# Designing a minibinder against a Derxia protein

The target was the polyhydroxyalkanoic acid system family protein from Derxia.

Target sequence: MASISITRNHQLGLEGARRVSQKVVDKLAEKFGLSSGGWQGNSLAFYRPGVDGKVQISDSRVEVTIELGFMFAGFAGAIEQQLAASIDKAIAAG

Starting binder sequence: NEEEFGGEYDAEARRLRKIRMIQAMLDIMERLEKELQKTDDPEEKREILRVIRELERMVLRLLSMD

Modelled complex:
């Protein structure tokens, strides 16, 4: 089992964070074949068998956590690098 | 000039093919994990794990090309 946790501060407000988070999740879902479950308040889940992820947002923070099953644990470093780059790029774009 | 636009379409097609390959390999790994959980034979388990590791290596290579 491997875990990824990334937190970023931002000044986009809640609606901006929602937009940014949706873009990030959509990009990951395309690349890794993930499904997403719509927004539940300020939380967005994304998953496939062996991957369990969640984005939580506020007016000043985005937090992404991903739990990887044992067979996918070897991807943790690569996923984290791509997630961090995607979040940073999306926040910078506004 | 179609030659200039052909380059852009070729790059996008290559990107999509890479994504589809990654997804296909992840799907195969998922199916192999299910088979691993059903298998009691240690030799068969070892072979399934070997294939999973090879697929993992291939996916990691594809991800590093981004």
């Amino acid at each position: 089992m491997a875990s990824i946790s990334i937190t970023r501060n931002h000044q986009l407000g809640l609606e901006g964070a929602r937009r940014v988070s949706q873009k990030v999740v959509d990009k990951l879902a395309e690349k890794f074949g993930l499904s997403s479950g719509g927004w539940q308040g300020n939380s967005l889940a994304f998953y496939r068998p062996g991957v369990d992820g969640k984005v939580q947002i506020s007016d000043s923070r985005v937090e992404v956590t991903i739990e990887l099953g044992f067979m996918f644990a070897g991807f943790a470093g690569a996923i984290e690098q791509q997630l961090a780059a995607s979040i940073d790029k999306a926040i910078a774009a506004g | 000039n179609e030659e200039e636009f052909g380059g852009e379409y070729d790059a996008e097609a290559r990107r999509l093919r890479k994504i589809r390959m990654i997804q296909a390999m992840l799907d195969i790994m998922e199916r192999l994990e299910k088979e691993l959980q059903k298998t009691d034979d240690p030799e068969e388990k070892r072979e399934i794990l070997r294939v999973i590791r090879e697929l993992e290596r291939m996916v990691l290579r594809l991800l590093s090309m981004d």

All the structures and binding outcomes that follow were computed, and none was measured.

## Around the target's R48, F75 and K31

Owing to E30D, the complex was predicted to weaken. In the binder's first helix, E30 had formed a salt bridge with the target's R48 and rested against its P49. Aspartate keeps the charge but is one carbon shorter, so reach may have mattered. The variant had no reliable pose in which to check that, and the starting design remained the current lead.

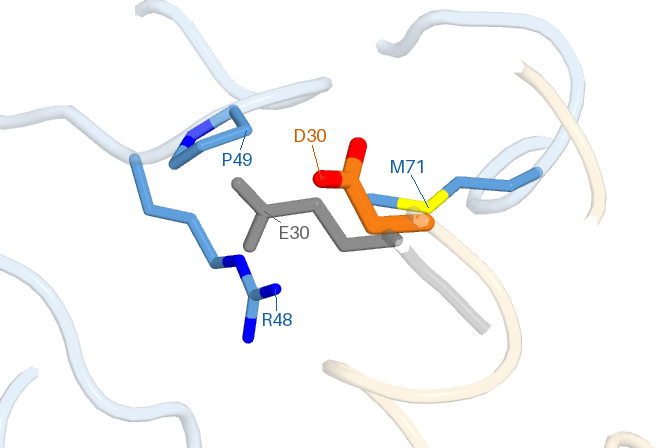
The binder's E30D swap near the target's R48, P49 and M71, with the old side chain in gray, the new one in orange and target residues in blue. Only one of the repeated predictions is pictured each time, with dashes for its possible hydrogen bonds; the discussion ignores those that don't recur across predictions.

Think of E56F, in the binder's second helix, as a predicted downgrade to binding. The glutamate had hydrogen-bonded to the backbone of the target's G74 while lying against its F75. Phenylalanine might seem a natural partner for another ring, but it is bulkier and cannot make that bond. Its placement was uncertain, and the swap was dropped.

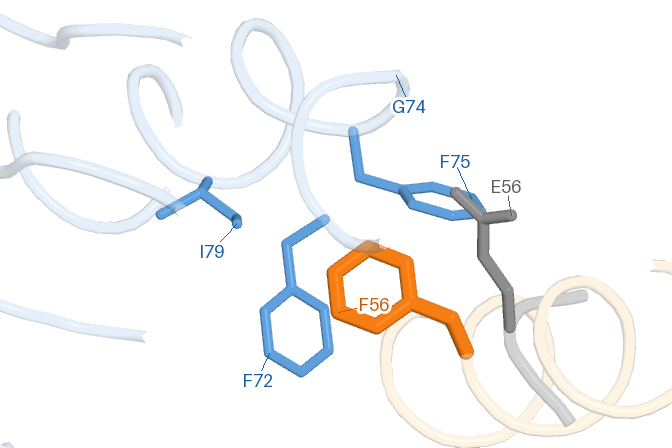
E56F with the target's F72, G74, F75 and I79.

The I19D+E33Y variant's predicted grip on the target was far tighter than before. In the first helix, the binder's I19 had leaned on the target's E30. Aspartate there formed a salt bridge with the target's K31, despite sitting close to the like charge of that E30. Farther along the helix, tyrosine took over the binder E33's contact with the target's M71, offering a broad ring to a greasy side chain.

Elsewhere, the binder's Q23 picked up the target's F32 and the binder's E30 picked up its M71, while the binder's L63 lost touch with K31. Either swap could have driven the gain, and both went forward in the current lead.

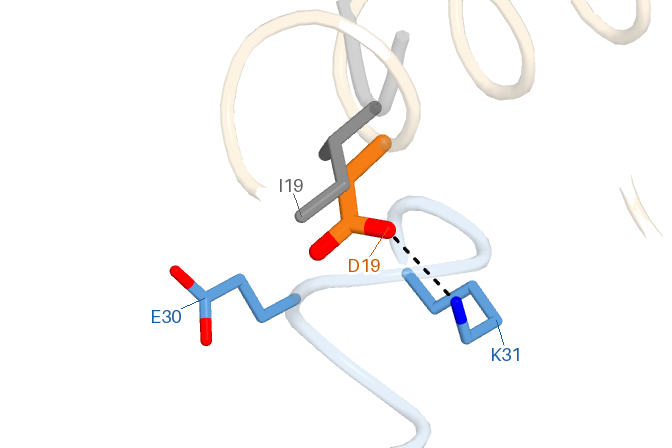
I19D beside the target's E30 and K31.

Owing to Q23D+D27E+E30M, the modelled complex weakened sharply and could not be placed with confidence. The binder's Q23 had hydrogen-bonded to the backbone of the target's E30, and the binder's D27 and E30 had both paired with the target's R48. Aspartate cannot ordinarily donate that hydrogen bond, and methionine cannot form a salt bridge, so there were several possible causes.

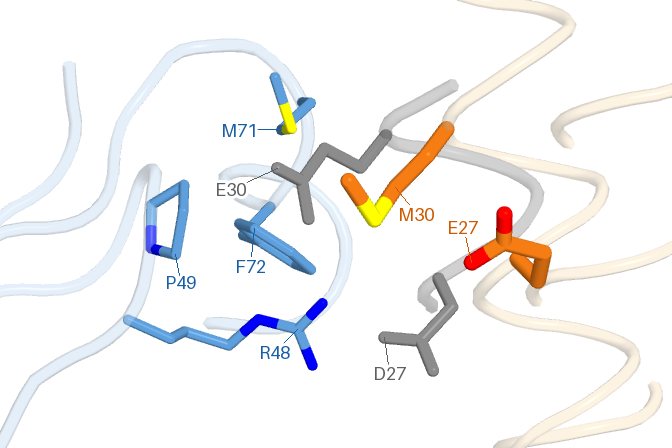
E30M and D27E near the target's R48, P49, M71 and F72.

## The binder's C-terminal end and the target's helices

Think of L63Y as a major downgrade to predicted binding. Near the end of the second helix, the binder's L63 had nestled against the target's F32 and A78, with its backbone hydrogen-bonded to the target's Q82. No dependable pose emerged for tyrosine, whose long, polar-tipped ring may have been too much for a space that suited leucine.

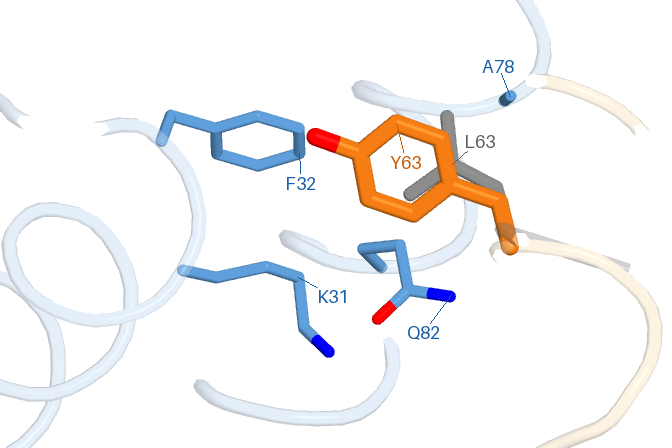
L63Y laid onto the earlier design's pose, with the target's K31, F32, A78 and Q82.

The R15Q+L60M+D66Y variant's computed grip was much looser than the current lead's. Methionine at binder position 60 kept the contact with the target's F75 and added its A78. However, the binder's R15 gave up a salt bridge with the target's E30, and the glutamine only grazed the target's K31. At the binder's tail, D66 had bonded to the target's K31 and Q82, whereas tyrosine found no lasting partner. The extra packing apparently did not make up for the lost polar contacts.

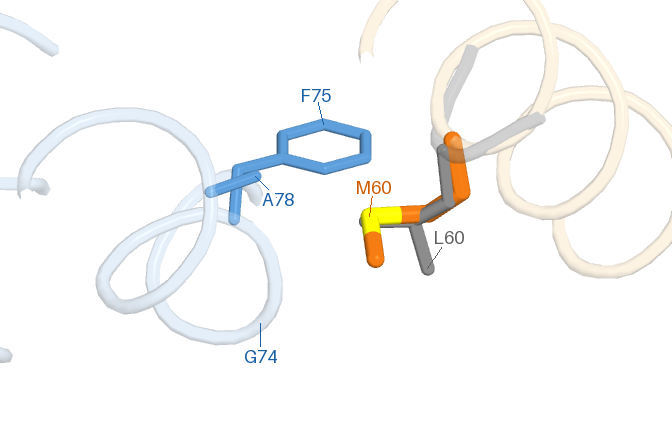
L60M with the target's G74, F75 and A78.

Owing to L60Y+L63Y, the complex was expected to weaken greatly. These binder leucines had covered the target's F75, F32 and A78 from successive helical turns, and with both replaced the pose was unresolved. L63Y had already fared badly alone, so this said little about tyrosine at position 60.

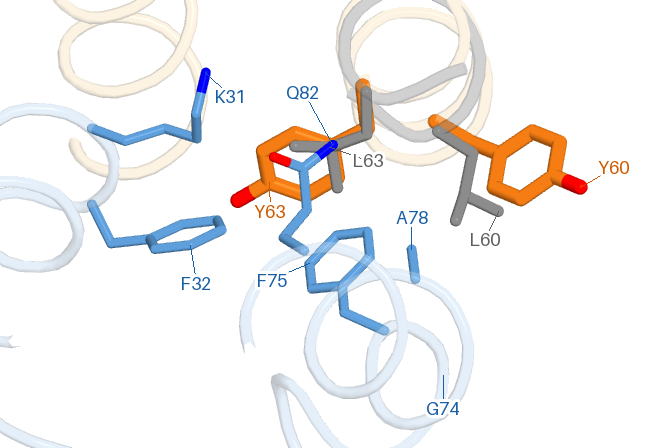
L63Y and L60Y laid onto the earlier design's pose, with the target's K31, F32, G74, F75, A78 and Q82.

## The first helix and the target's phenylalanines

Think of R15H+L26V+E30V as a steep downgrade in modelled binding. The binder's L26 had sat among the target's F32, F72 and F75, which the shorter valine might struggle to reach. The other swaps removed the charges that had paired the binder's R15 with the target's E30, and the binder's E30 with the target's R48. With no trustworthy pose, these effects could not be separated.

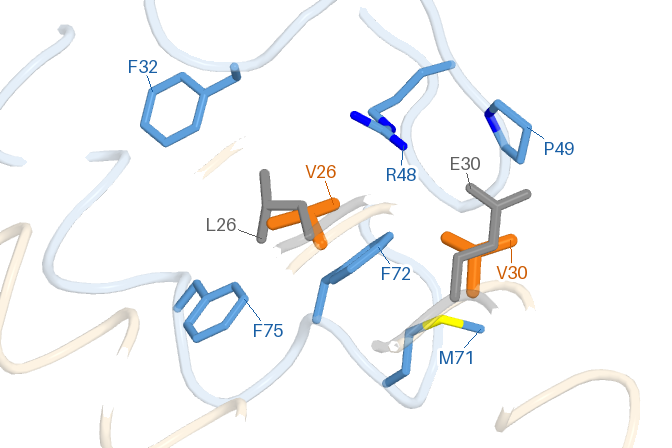
L26V and E30V with the target's F32, R48, P49, M71, F72 and F75.

The L16K+Q23R+R53A variant's predicted grip was tighter than before. Arginine at binder position 23 preserved the hydrogen bond to the backbone of the target's E30 and the contact with its G33, though not with its F32. Like glutamine, arginine carries a hydrogen-bond donor on a flexible arm. The binder's position 16 still only brushed the target's E30, and position 53 stayed out of steady contact.

The binder's L26 and M29 gained packing against the target's M71, while the binder's R15 lost its salt bridge. The contacts did not single out a cause, and all three swaps joined the current lead.

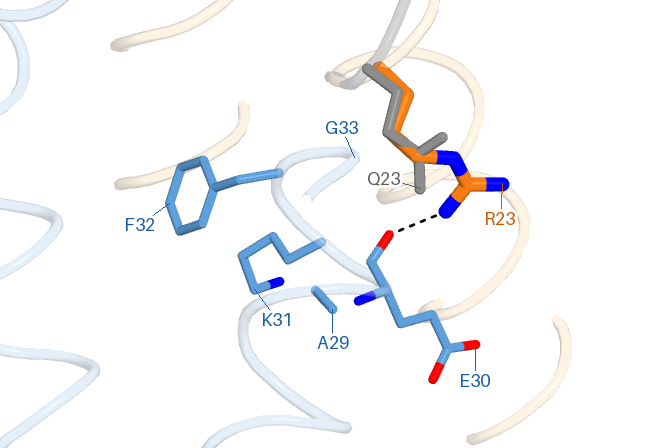
Q23R beside the target's A29, E30, K31, F32 and G33.

Owing to M29L+E56V, the computed complex became far weaker. The binder's M29 had lain against the target's M71 and F75, and the binder's E56 also touched that F75. Both replacements were hydrophobic, but shorter and branched. They may have fitted the surface less well, though the pose was too uncertain to tell.

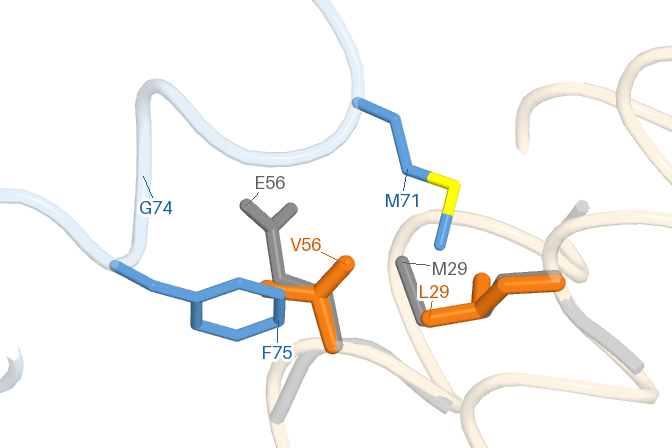
M29L and E56V laid onto the earlier design's pose, with the target's M71, G74 and F75.

Think of D19K+L63G as a large predicted downgrade. Lysine put a positive charge where the binder's D19 had paired with the target's positive K31. Glycine removed the side chain that had covered the target's K31, F32 and A78, and it also tends to loosen helices. Either could explain the result, and no convincing pose was found.

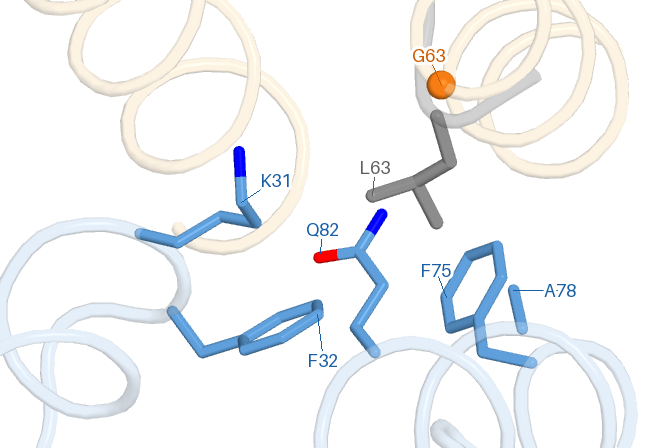
L63G laid onto the earlier design's pose, with the target's K31, F32, F75, A78 and Q82.

The R23Y+D27S+E56S variant's expected grip was far looser, and its position on the target was unclear. A rigid ring replaced the binder arginine that had bonded to the target's backbone. The serines took away the binder D27's charge opposite the target's R48 and most of the side chain that had met the target's F75. Any of these might have contributed.

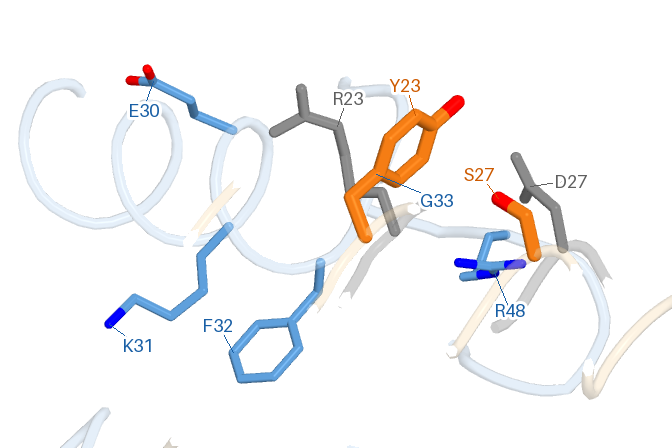
R23Y and D27S with the target's E30, K31, F32, G33 and R48.

## The binder's loop and the face toward R48 and M71

With T39S, the complex was predicted to stay about as strong as before. This position lay in the loop between the binder's helices, where neither threonine nor serine held a steady contact with the target. The salt bridge between the binder's R15 and the target's E30 returned without evident benefit, and the current lead kept its threonine.

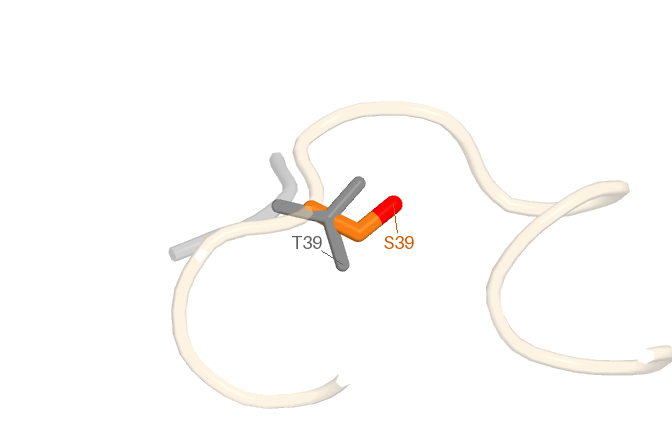
T39S, with no target residue close enough to be drawn.

Think of E30D, now made in the current lead, as a severe downgrade to computed binding. This time there was a pose to read. The binder's aspartate still formed the salt bridge with the target's R48, but it lost the glutamate's packing against the target's P49 and M71. The binder's L26 also slipped off that M71. Charge alone was apparently insufficient here, and glutamate's extra carbon probably let it pair and pack at once.

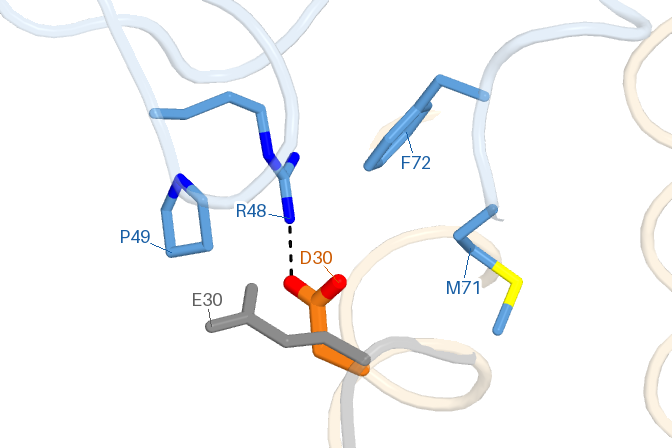
E30D with the target's R48, P49, M71 and F72.

The D27P+E30N+E56I variant's modelled grip was much looser than before. It neutralized both binder acids that had paired with the target's R48, put a helix-disrupting proline into the first helix, and changed the residue facing the target's F75. No firm pose was available to apportion the loss.

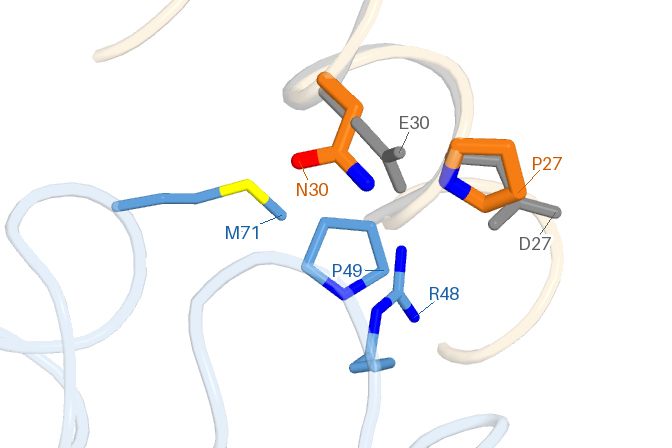
E30N and D27P laid onto the earlier design's pose, with the target's R48, P49 and M71.

Owing to Y33L+A53R+E56R, the complex was predicted to weaken greatly. Yet the binder's L33 still touched the target's F70 and M71, its R56 still touched the target's F75, and position 53 still had no stable partner. The contacts did not explain the drop. A smaller surface at position 33 or the added positive charge might have played a part.

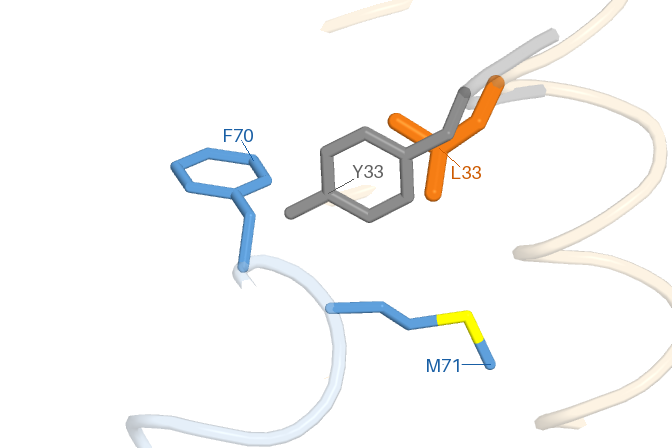
Y33L with the target's F70 and M71.

## Opposite the target's E30, K31 and M71

Think of D19L as a substantial downgrade to predicted binding. The binder's leucine lay against the target's E30 and K31 and removed the clash of like charges, but it forfeited the salt bridge with K31. The binder's L26 and M29 also lost the target's M71, and its L63 lost the target's A78, although its R15 regained a salt bridge. This single swap suggested that aspartate's pairing with K31 was worth the nearby repulsion, and supported a role for I19D in the earlier gain.

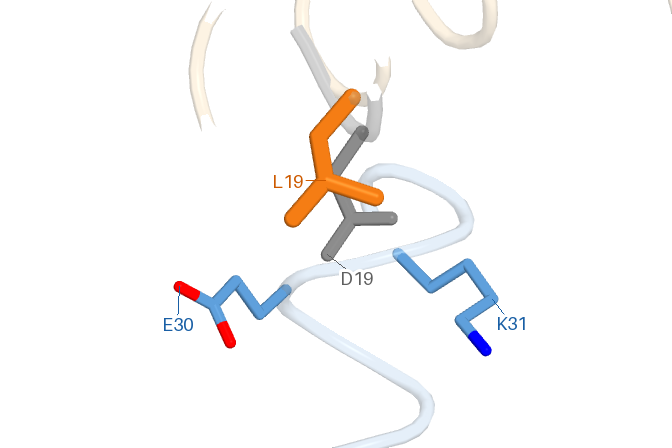
D19L beside the target's E30 and K31.

The R23D variant's computed grip was far looser than the current lead's. The binder's R23 had hydrogen-bonded to the backbone of the target's E30 and rested on its G33. Aspartate is short, lacks a donor, and would bring negative charge toward a backbone oxygen and an acidic residue. That would fit the tolerance of both glutamine and arginine here, but it remained an inference because the pose was unreliable.

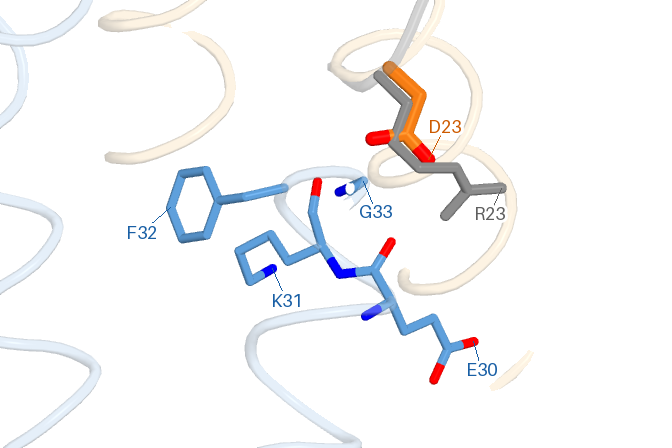
R23D laid onto the earlier design's pose, with the target's E30, K31, F32 and G33.

Owing to I52M, the modelled complex strengthened. In the binder's second helix, I52 had made no steady contact with the target, whereas the longer, unbranched methionine reached the target's M71. The binder's L26 and M29 left that residue, while its M29 gained the target's F72 and its I22 gained the target's F32. The swap seemed to redistribute the hydrophobic packing favorably, and it was carried forward.

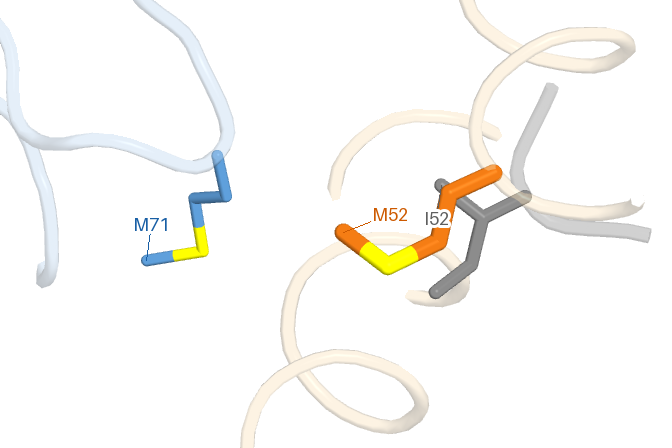
I52M with the target's M71.

## The whole interface

The best design carried L16K+I19D+Q23R+E33Y+I52M+R53A. It had a confidently modelled interface and was predicted to bind far better than the starting design.

Final binder sequence: NEEEFGGEYDAEARRKRKDRMIRAMLDIMERLYKELQKTDDPEEKREILRVMAELERMVLRLLSMD

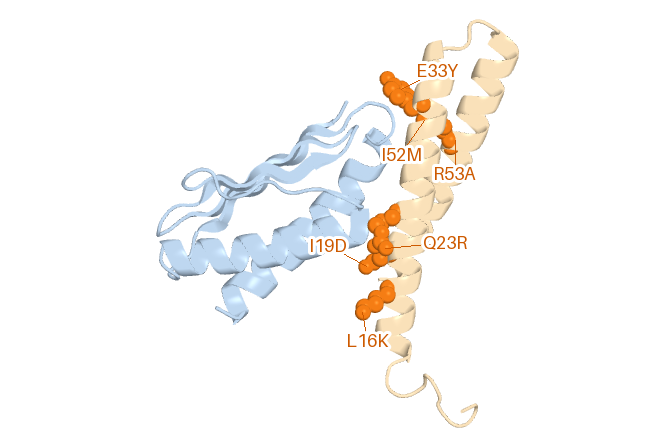
The final complex, with the target in pale blue, the binder in pale orange and side chains that differ from the start as orange spheres.

The predictions favored a close hydrophobic fit over the target's F32, F70, M71, F72 and F75. The binder's L26 and M29 sat at the center, with I22, V59, L60, L63 and the stem of E56 around them. Its Y33 and M52 covered the target's M71.

Around that patch, the predictions favored specific polar partners. These were aspartate at binder position 19 for the target's K31, a long hydrogen-bond donor at 23 for the backbone of the target's E30, and acids at 27 and 30 for the target's R48, with full glutamate length at 30.

Single swaps argued against aspartate at binder position 23 or 30, leucine at 19, phenylalanine at 56 and tyrosine at 63. Shortening L26 or M29 and removing the charge at 27 also looked unfavorable in the models, though those changes were only tried alongside others.